Designing a minibinder against the toxin RelE

A phenylalanine on a strand near the N-terminus of the addiction module toxin RelE sits beside a helical surface of aliphatic side chains and lysines. A 66-residue minibinder covers this site with its first helix, its third helix and the loop leading into the third.

Target sequence: MFKIKFKESVAKDLKKISKVEISKILTKIETDLPTKAEILPNLKGEFLGLKKYRIGDYRVIFCLLDETTILITRIGHRGSVYKVK

Starting binder sequence: ESALARILIDVALDELAKEKGLSEKRIRRYKRRIESSEKYDFDENTSTISFFRRLIKLIRRIEEEQ

Backbone model:
């Protein structure tokens, strides 16, 4: 139902994560995120229109570009994912 | 050309190399094939997850035919 696109800058985020963990994260995004994306709350403050999805110690930051498209903007460890880069 | 596409290719190959016990030589051969294939070019209309799953399916199919 949803197309799931990654912002190109996510490449830098993924370089910090082991290949095994990347594979697990991608699977969770594929299987779980489409069912939760619309109901997950928006982040507050300066994170305009962005939402957060938790996978273990990792966080997936995303937005709904339209009714059929999820854009992943950041993926990172819970302590560092909110930094701009 | 795309850093994201290259990471996804590496992740797919790593997953299957561990699953199938592939040699480094065979992994480099698959990587070369995938990167040279116009069919698996990453473009703006391709879902990133769909691209990753197509890579895994392709590699598994090639291994099963050998």

All structures here are computed, and every effect on binding is an estimate that no experiment has checked. Each variant is made from the baseline, the best design so far, and compared with it. Replacements are always in the binder.

What's the verdict on D14S? Binder Asp14, in the first helix, rests against target Lys19.

Prediction: Favourable, binding improves, and D14S enters the baseline. Serine still touches Lys19, while binder Arg53 loses a hydrogen bond to target Thr27. These contacts do not explain the gain.

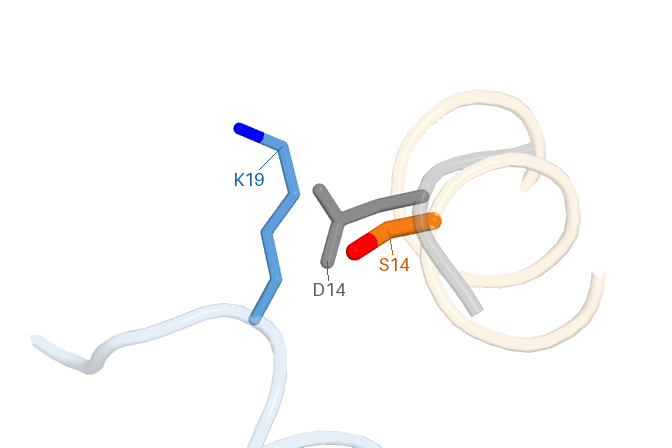
D14S beside target Lys19, with the old side chain in gray, the new one in orange and the target in blue. These views use one predicted model apiece and draw its polar contacts as dashes; the text follows the consensus of the predictions, so the two can differ.

What happens to binding if we go with L4W? Binder Leu4, early in the first helix, nestles against target Phe6 and Ala11.

Prediction: It gets much weaker, so Leu4 stays. The variant cannot be placed reliably on the target. Tryptophan's broad double ring is probably too large for the space that leucine occupies.

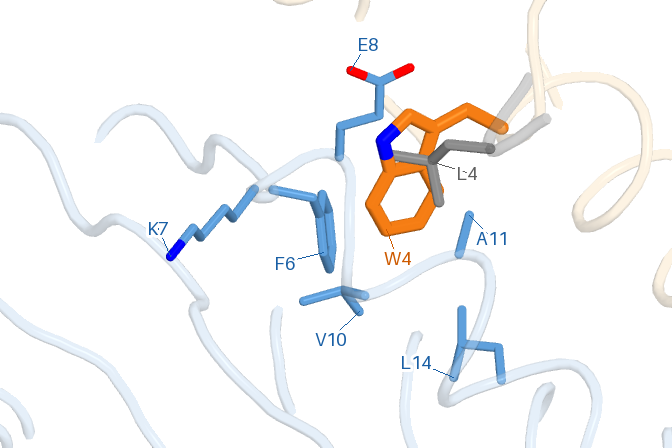
L4W with target Phe6, Ala11 and their neighbours.

Do E15V, T48G and F52Y together make a better, worse or equivalent binder? Binder Glu15 hydrogen-bonds to target Ser23. In the third helix, Thr48 bonds to the backbone of target Ile4 and Phe6 and touches Lys5 and Phe6, while binder Phe52 lies against target Leu26.

Prediction: A far worse binder, and the set is dropped. No dependable bound arrangement emerges. Glycine would remove threonine's hydroxyl and could loosen the helix, but any of the three replacements may contribute.

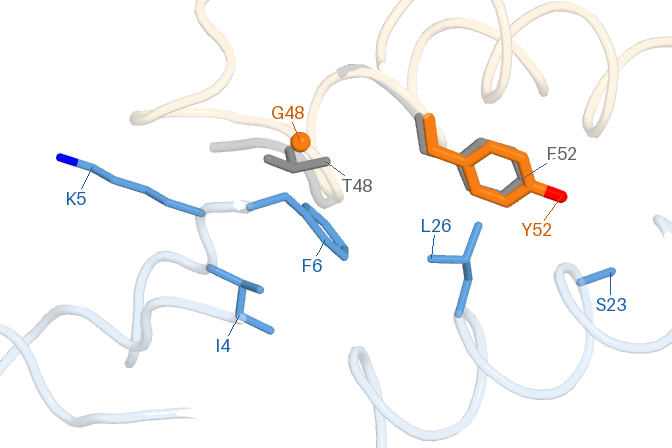
T48G and F52Y with target Ile4, Lys5, Phe6, Ser23 and Leu26.

What's the verdict on A3N, V11M and E44D? Binder Ala3 and Glu44 make backbone hydrogen bonds to target Glu8 and Lys5, respectively. Val11, in the first helix, sits against target Lys19, Ile22 and Ser23.

Prediction: Unfavourable, with much weaker binding, so none is kept. The complex is too uncertain for new contacts to be read. Methionine may crowd the target helix, though its effect cannot be separated from the others.

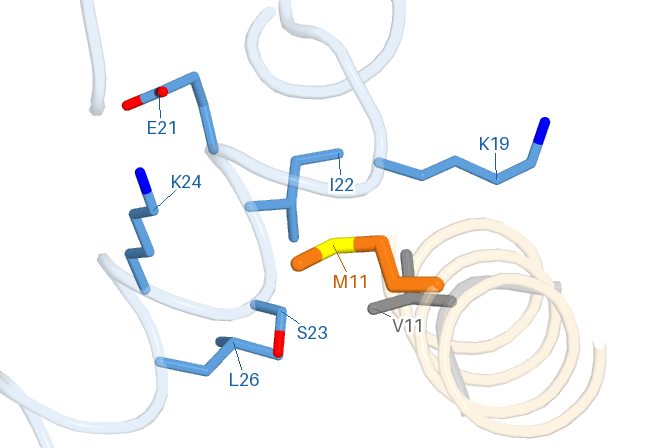
V11M, laid onto the earlier design's pose, near target Lys19, Ile22 and Ser23.

What happens to binding with D10F? Binder Asp10, in the first helix, touches target Lys19.

Prediction: It falls sharply, and Asp10 remains. The binder finds no convincing position. Exchanging a small acid for a large hydrophobic ring may sacrifice a useful attraction to the lysine, although losing the acid at position 14 carries no such penalty.

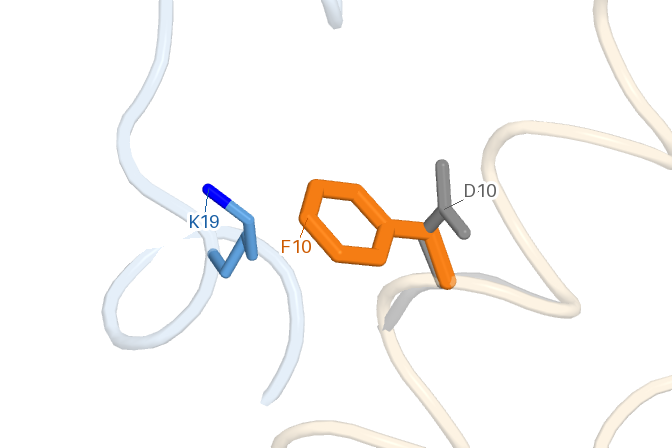
D10F next to target Lys19.

Evaluate V11A, S47K and I49F together: better, worse or equivalent? Binder Val11 meets target Lys19, Ile22 and Ser23, and loop residue Ser47 hydrogen-bonds to the backbone of target Ile4. Ile49, in the third helix, fits among target Ile4, Phe6, Leu26, Ile29 and Glu30.

Prediction: Far worse, and the baseline stands. There is no trustworthy complex to inspect. Alanine could leave a gap, lysine could repel the target strand's lysines, and phenylalanine could overfill a snug site, but this variant isolates none of them.

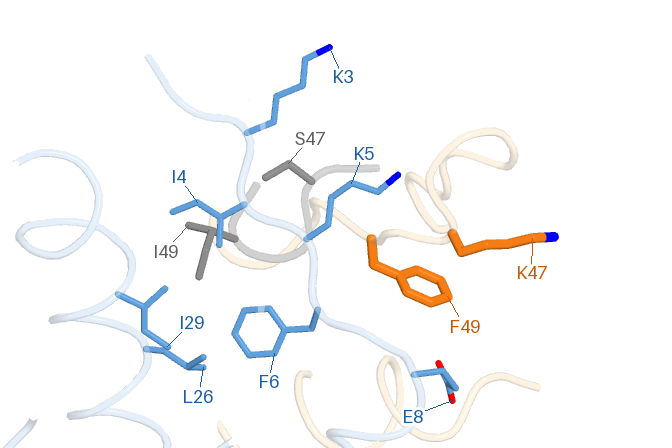
I49F and S47K, laid onto the earlier design's pose, near target Lys3, Ile4, Phe6, Leu26 and Ile29.

What's the verdict on L4V? This shortens the binder leucine that contacts target Phe6 and Ala11.

Prediction: Strongly unfavourable, with much weaker binding, so leucine is retained. Valine touches target Phe6, Val10 and Ala11, and binder Leu8 now reaches target Leu26. However, binder Thr48 loses its hydrogen bonds to the target strand. The smaller side chain may shift the whole binder, which, together with L4W, suggests a narrow size preference here.

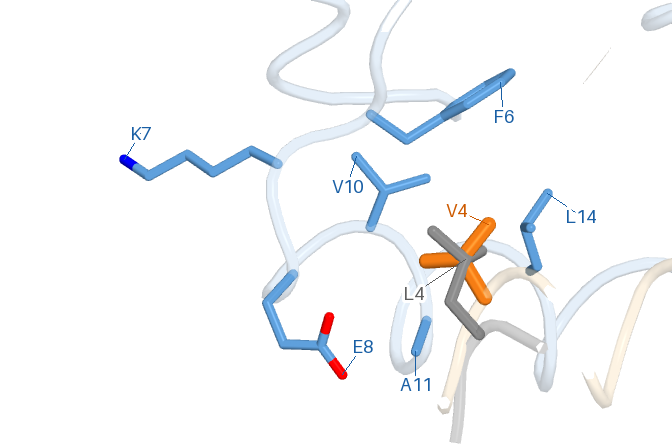
L4V with target Phe6, Val10, Ala11 and nearby residues.

What happens to binding if we go with T46D? Binder Thr46, in the loop, only grazes target Lys5.

Prediction: Nothing really; it's roughly unchanged, and Thr46 stays. Aspartate makes equally slight contact with Lys5, perhaps too little for its charge to matter.

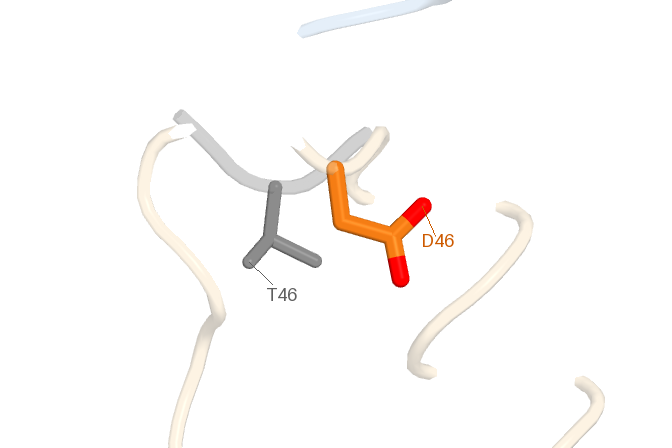
T46D, with no target residue close enough to be drawn.

Is T48Y a better, worse or equivalent binder? Binder Thr48 lies along target Lys5 and Phe6, hydrogen-bonded to the backbone of Ile4 and Phe6.

Prediction: A much worse binder, which is set aside. Its placement on the target is unresolved. Tyrosine also has a hydroxyl, but carries it at the far end of a bulky ring that probably cannot fit so close to the strand.

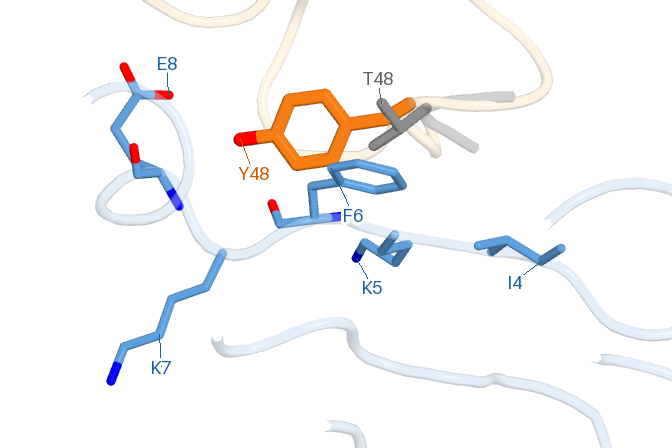
T48Y, laid onto the earlier design's pose, beside target Ile4 through Glu8.

What's the verdict on V11L? Binder Val11 faces target Lys19, Ile22 and Ser23.

Prediction: Unfavourable, with a large loss of binding, so Val11 remains. No reliable bound structure results. One extra carbon and a different branch point seem enough to upset the fit between the helices. The combinations containing methionine or alanine here are consistent with a preference for valine's shape.

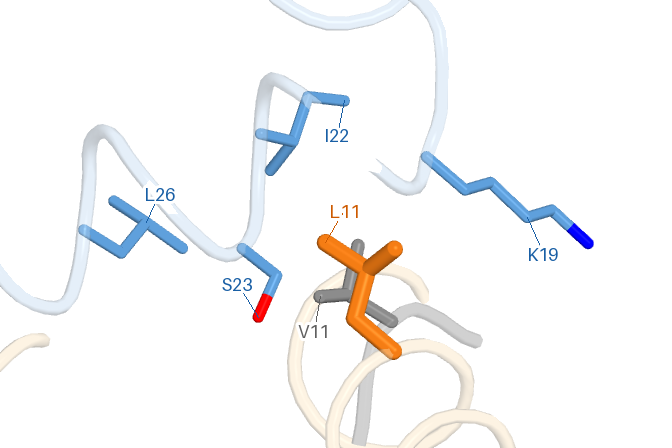
V11L facing target Lys19, Ile22, Ser23 and Leu26.

What happens to binding with E44G? Binder Glu44, in the loop, makes a backbone hydrogen bond to target Lys5.

Prediction: It stays about the same, and the baseline keeps Glu44. Glycine merely brushes Lys5, so neither the glutamate side chain nor that bond appears essential.

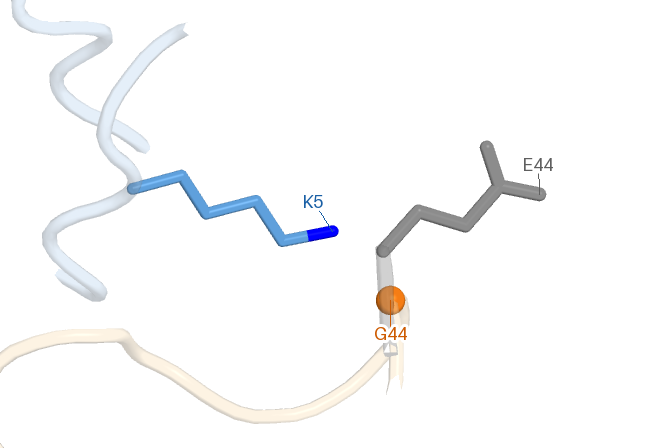
E44G beside target Lys5.

Evaluate L4A, I7V and S47F together: better, worse or equivalent? Binder Leu4 touches target Phe6 and Ala11, and Ile7, a helical turn along, touches target Ala11, Leu14 and Lys15. Binder Ser47 bonds to the backbone of target Ile4.

Prediction: Far worse, and all three are discarded. The binding geometry is left uncertain. Trimming two hydrophobic side chains may loosen the first helix's fit, and phenylalanine lacks serine's hydroxyl, but their separate costs are unknown.

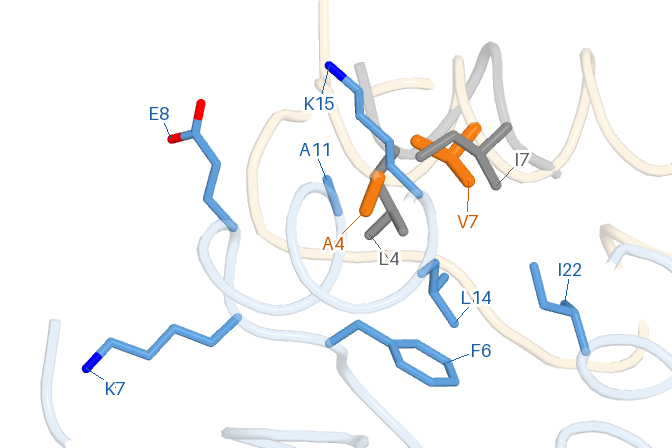
I7V and L4A near target Phe6, Ala11, Leu14 and Lys15.

What's the verdict on T48E? Binder Thr48 pairs its backbone with that of target Ile4, bonds to the backbone of Phe6 and leans on Lys5 and Phe6.

Prediction: Unfavourable, with far weaker binding, so Thr48 stays. Glutamate still touches Phe6, but threonine's hydrogen bonds vanish. So do those from binder Ala3, Glu44 and Ser47 to target Glu8, Lys5 and Ile4. As with tyrosine, a longer side chain probably pushes the binder away from the strand.

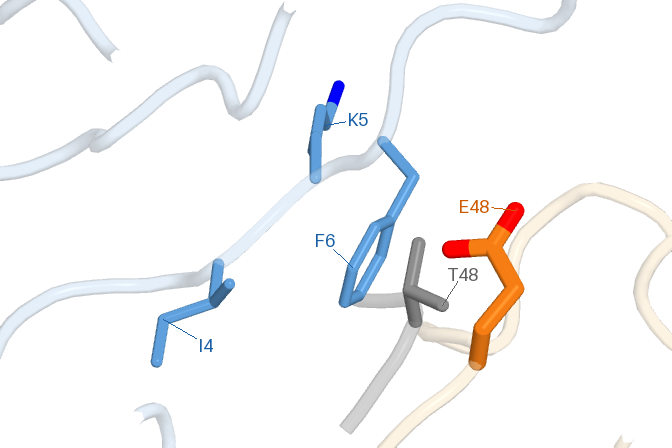
T48E with target Ile4, Lys5 and Phe6.

What happens to binding if we go with S47D? Binder Ser47, just before the third helix, hydrogen-bonds to the backbone of target Ile4.

Prediction: It improves greatly, and S47D joins D14S in the baseline. Aspartate gives up that bond and settles against target Lys3, while binder Arg53 regains its bond to target Thr27. A negative charge plausibly suits this lysine-bearing strand, although no salt bridge is modelled. Aspartate can also stabilize the start of a helix.

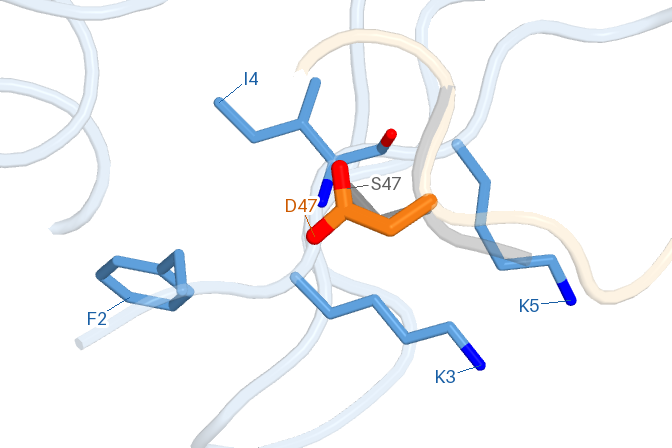
S47D beside target Phe2, Lys3, Ile4 and Lys5.

Does F42P give a better, worse or equivalent binder? Binder Phe42, in the loop, has only glancing contact with target Glu8.

Prediction: A worse binder, so Phe42 is kept. Proline makes no lasting contact with the target. So little contact is lost that the cause may lie within the binder, where proline could restrict the loop or remove the ring's support.

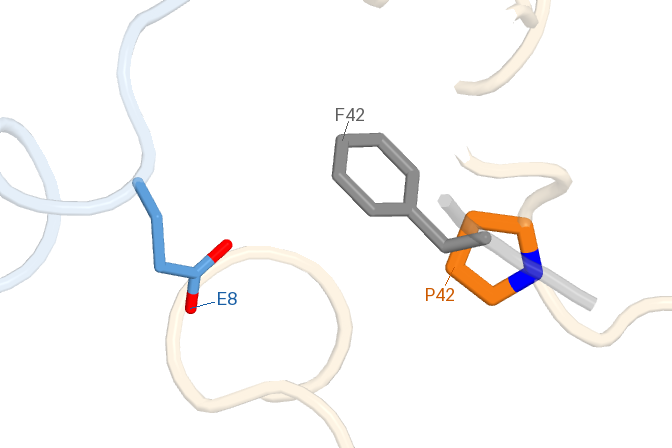
F42P near target Glu8.

What's the verdict on F52W? Binder Phe52, in the third helix, rests on target Leu26.

Prediction: Neutral. Binding is essentially unchanged, and Phe52 stays. Tryptophan reaches target Ser23 as well as Leu26, while binder Arg53 loses its bond to target Thr27. There seems to be room for a larger ring, with no net reward.

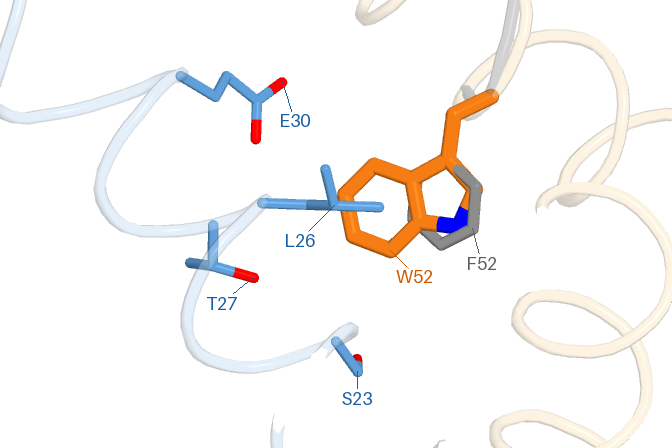
F52W with target Ser23, Leu26, Thr27 and Glu30.

What happens to binding with K18E? Binder Lys18, late in the first helix, lies against target Val20.

Prediction: Very little, so the replacement is not carried forward. Glutamate only skims Val20. Tolerance of a reversed charge suggests that the lysine contributes little beside this uncharged residue.

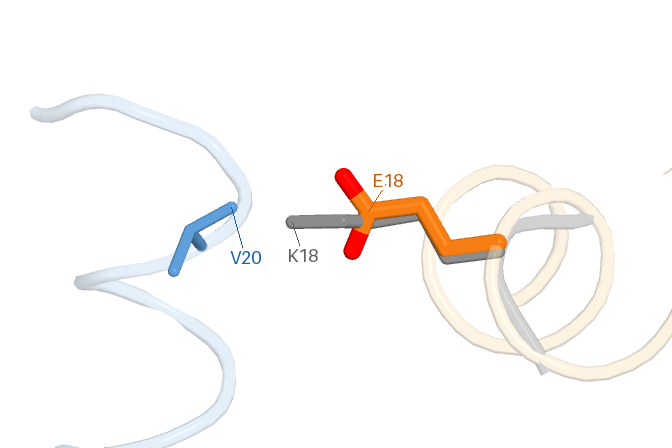
K18E next to target Val20.

Evaluate I7M, K18R and I62L together: better, worse or equivalent? Binder Ile7 contacts target Ala11, Leu14 and Lys15, and binder Lys18 contacts target Val20. Ile62, in the third helix, has no consistent partner on the target.

Prediction: Better, and all three enter the baseline. Met7 keeps Leu14 and Lys15 but leaves Ala11. Arg18 keeps Val20 and adds a hydrogen bond to target Ser23, while Leu62 stays out of the interface. Binder Leu4 gains packing against target Glu8, and binder Val11 loses touch with target Lys19 and Ser23. Arginine's reach or methionine's flexibility may help, but no single replacement can be credited.

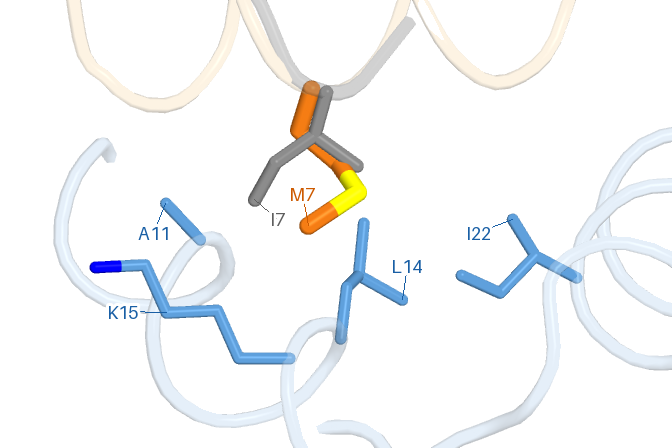
I7M among target Ala11, Leu14, Lys15 and Ile22.

What's the verdict on E15D? Binder Glu15, in the first helix, hydrogen-bonds to target Ser23.

Prediction: Neutral, with binding about the same, so Glu15 remains. The shorter aspartate preserves the bond. Binder Arg18 loses its own bond to Ser23, while binder Val11 recovers contact with target Lys19 and Ser23, and these changes may offset each other.

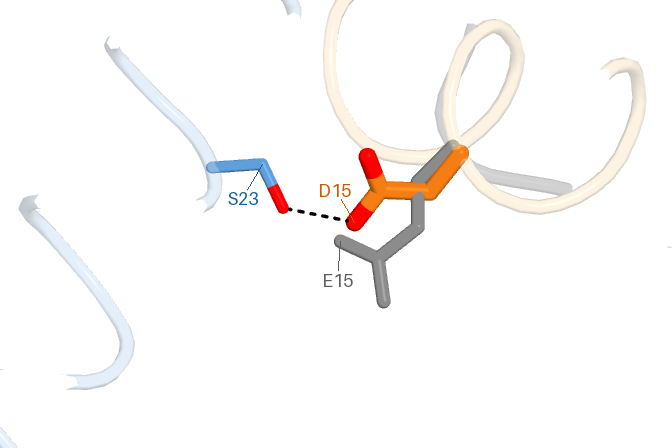
E15D beside target Ser23.

The best design overall carries I7M, D14S, K18R, S47D and I62L. Its interface is modelled with confidence, and it is predicted to bind far better than the starting design.

Final binder sequence: ESALARMLIDVALSELAREKGLSEKRIRRYKRRIESSEKYDFDENTDTISFFRRLIKLIRRLEEEQ

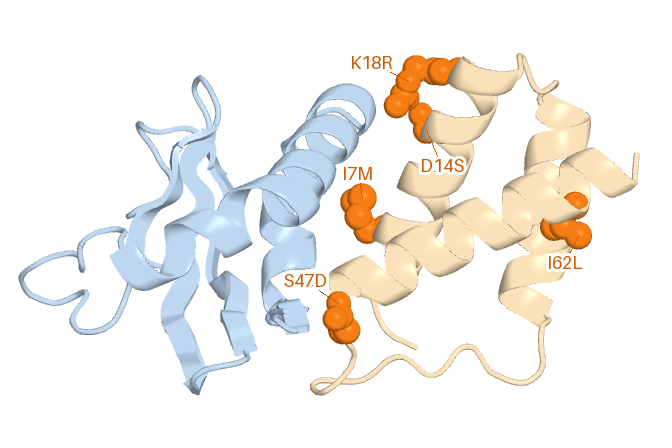
The whole final complex, with the target in pale blue, the binder in pale orange and the side chains that differ from the start as orange spheres.

Against RelE, the predictions favor closely fitted hydrophobic side chains: binder Leu4 against target Phe6 and Ala11, and binder Val11 against target Ile22. Binder Ile49 spans the target's strand and helix, and Met7 covers target Leu14 and Lys15, though neither position is varied alone. Along the strand, they favor a compact threonine at binder position 48, bonded to the target backbone, and aspartate at 47 beside target Lys3.

Around that core, the favored binder has serine at 14, an acid at 15 for target Ser23, an aromatic ring at 52 on target Leu26, and Arg53 in a salt bridge with target Glu30. Binder positions 18, 44 and 46 appear more forgiving. The predictions argue against resizing Leu4, enlarging Val11 or Thr48, putting phenylalanine in place of Asp10, and introducing proline at 42.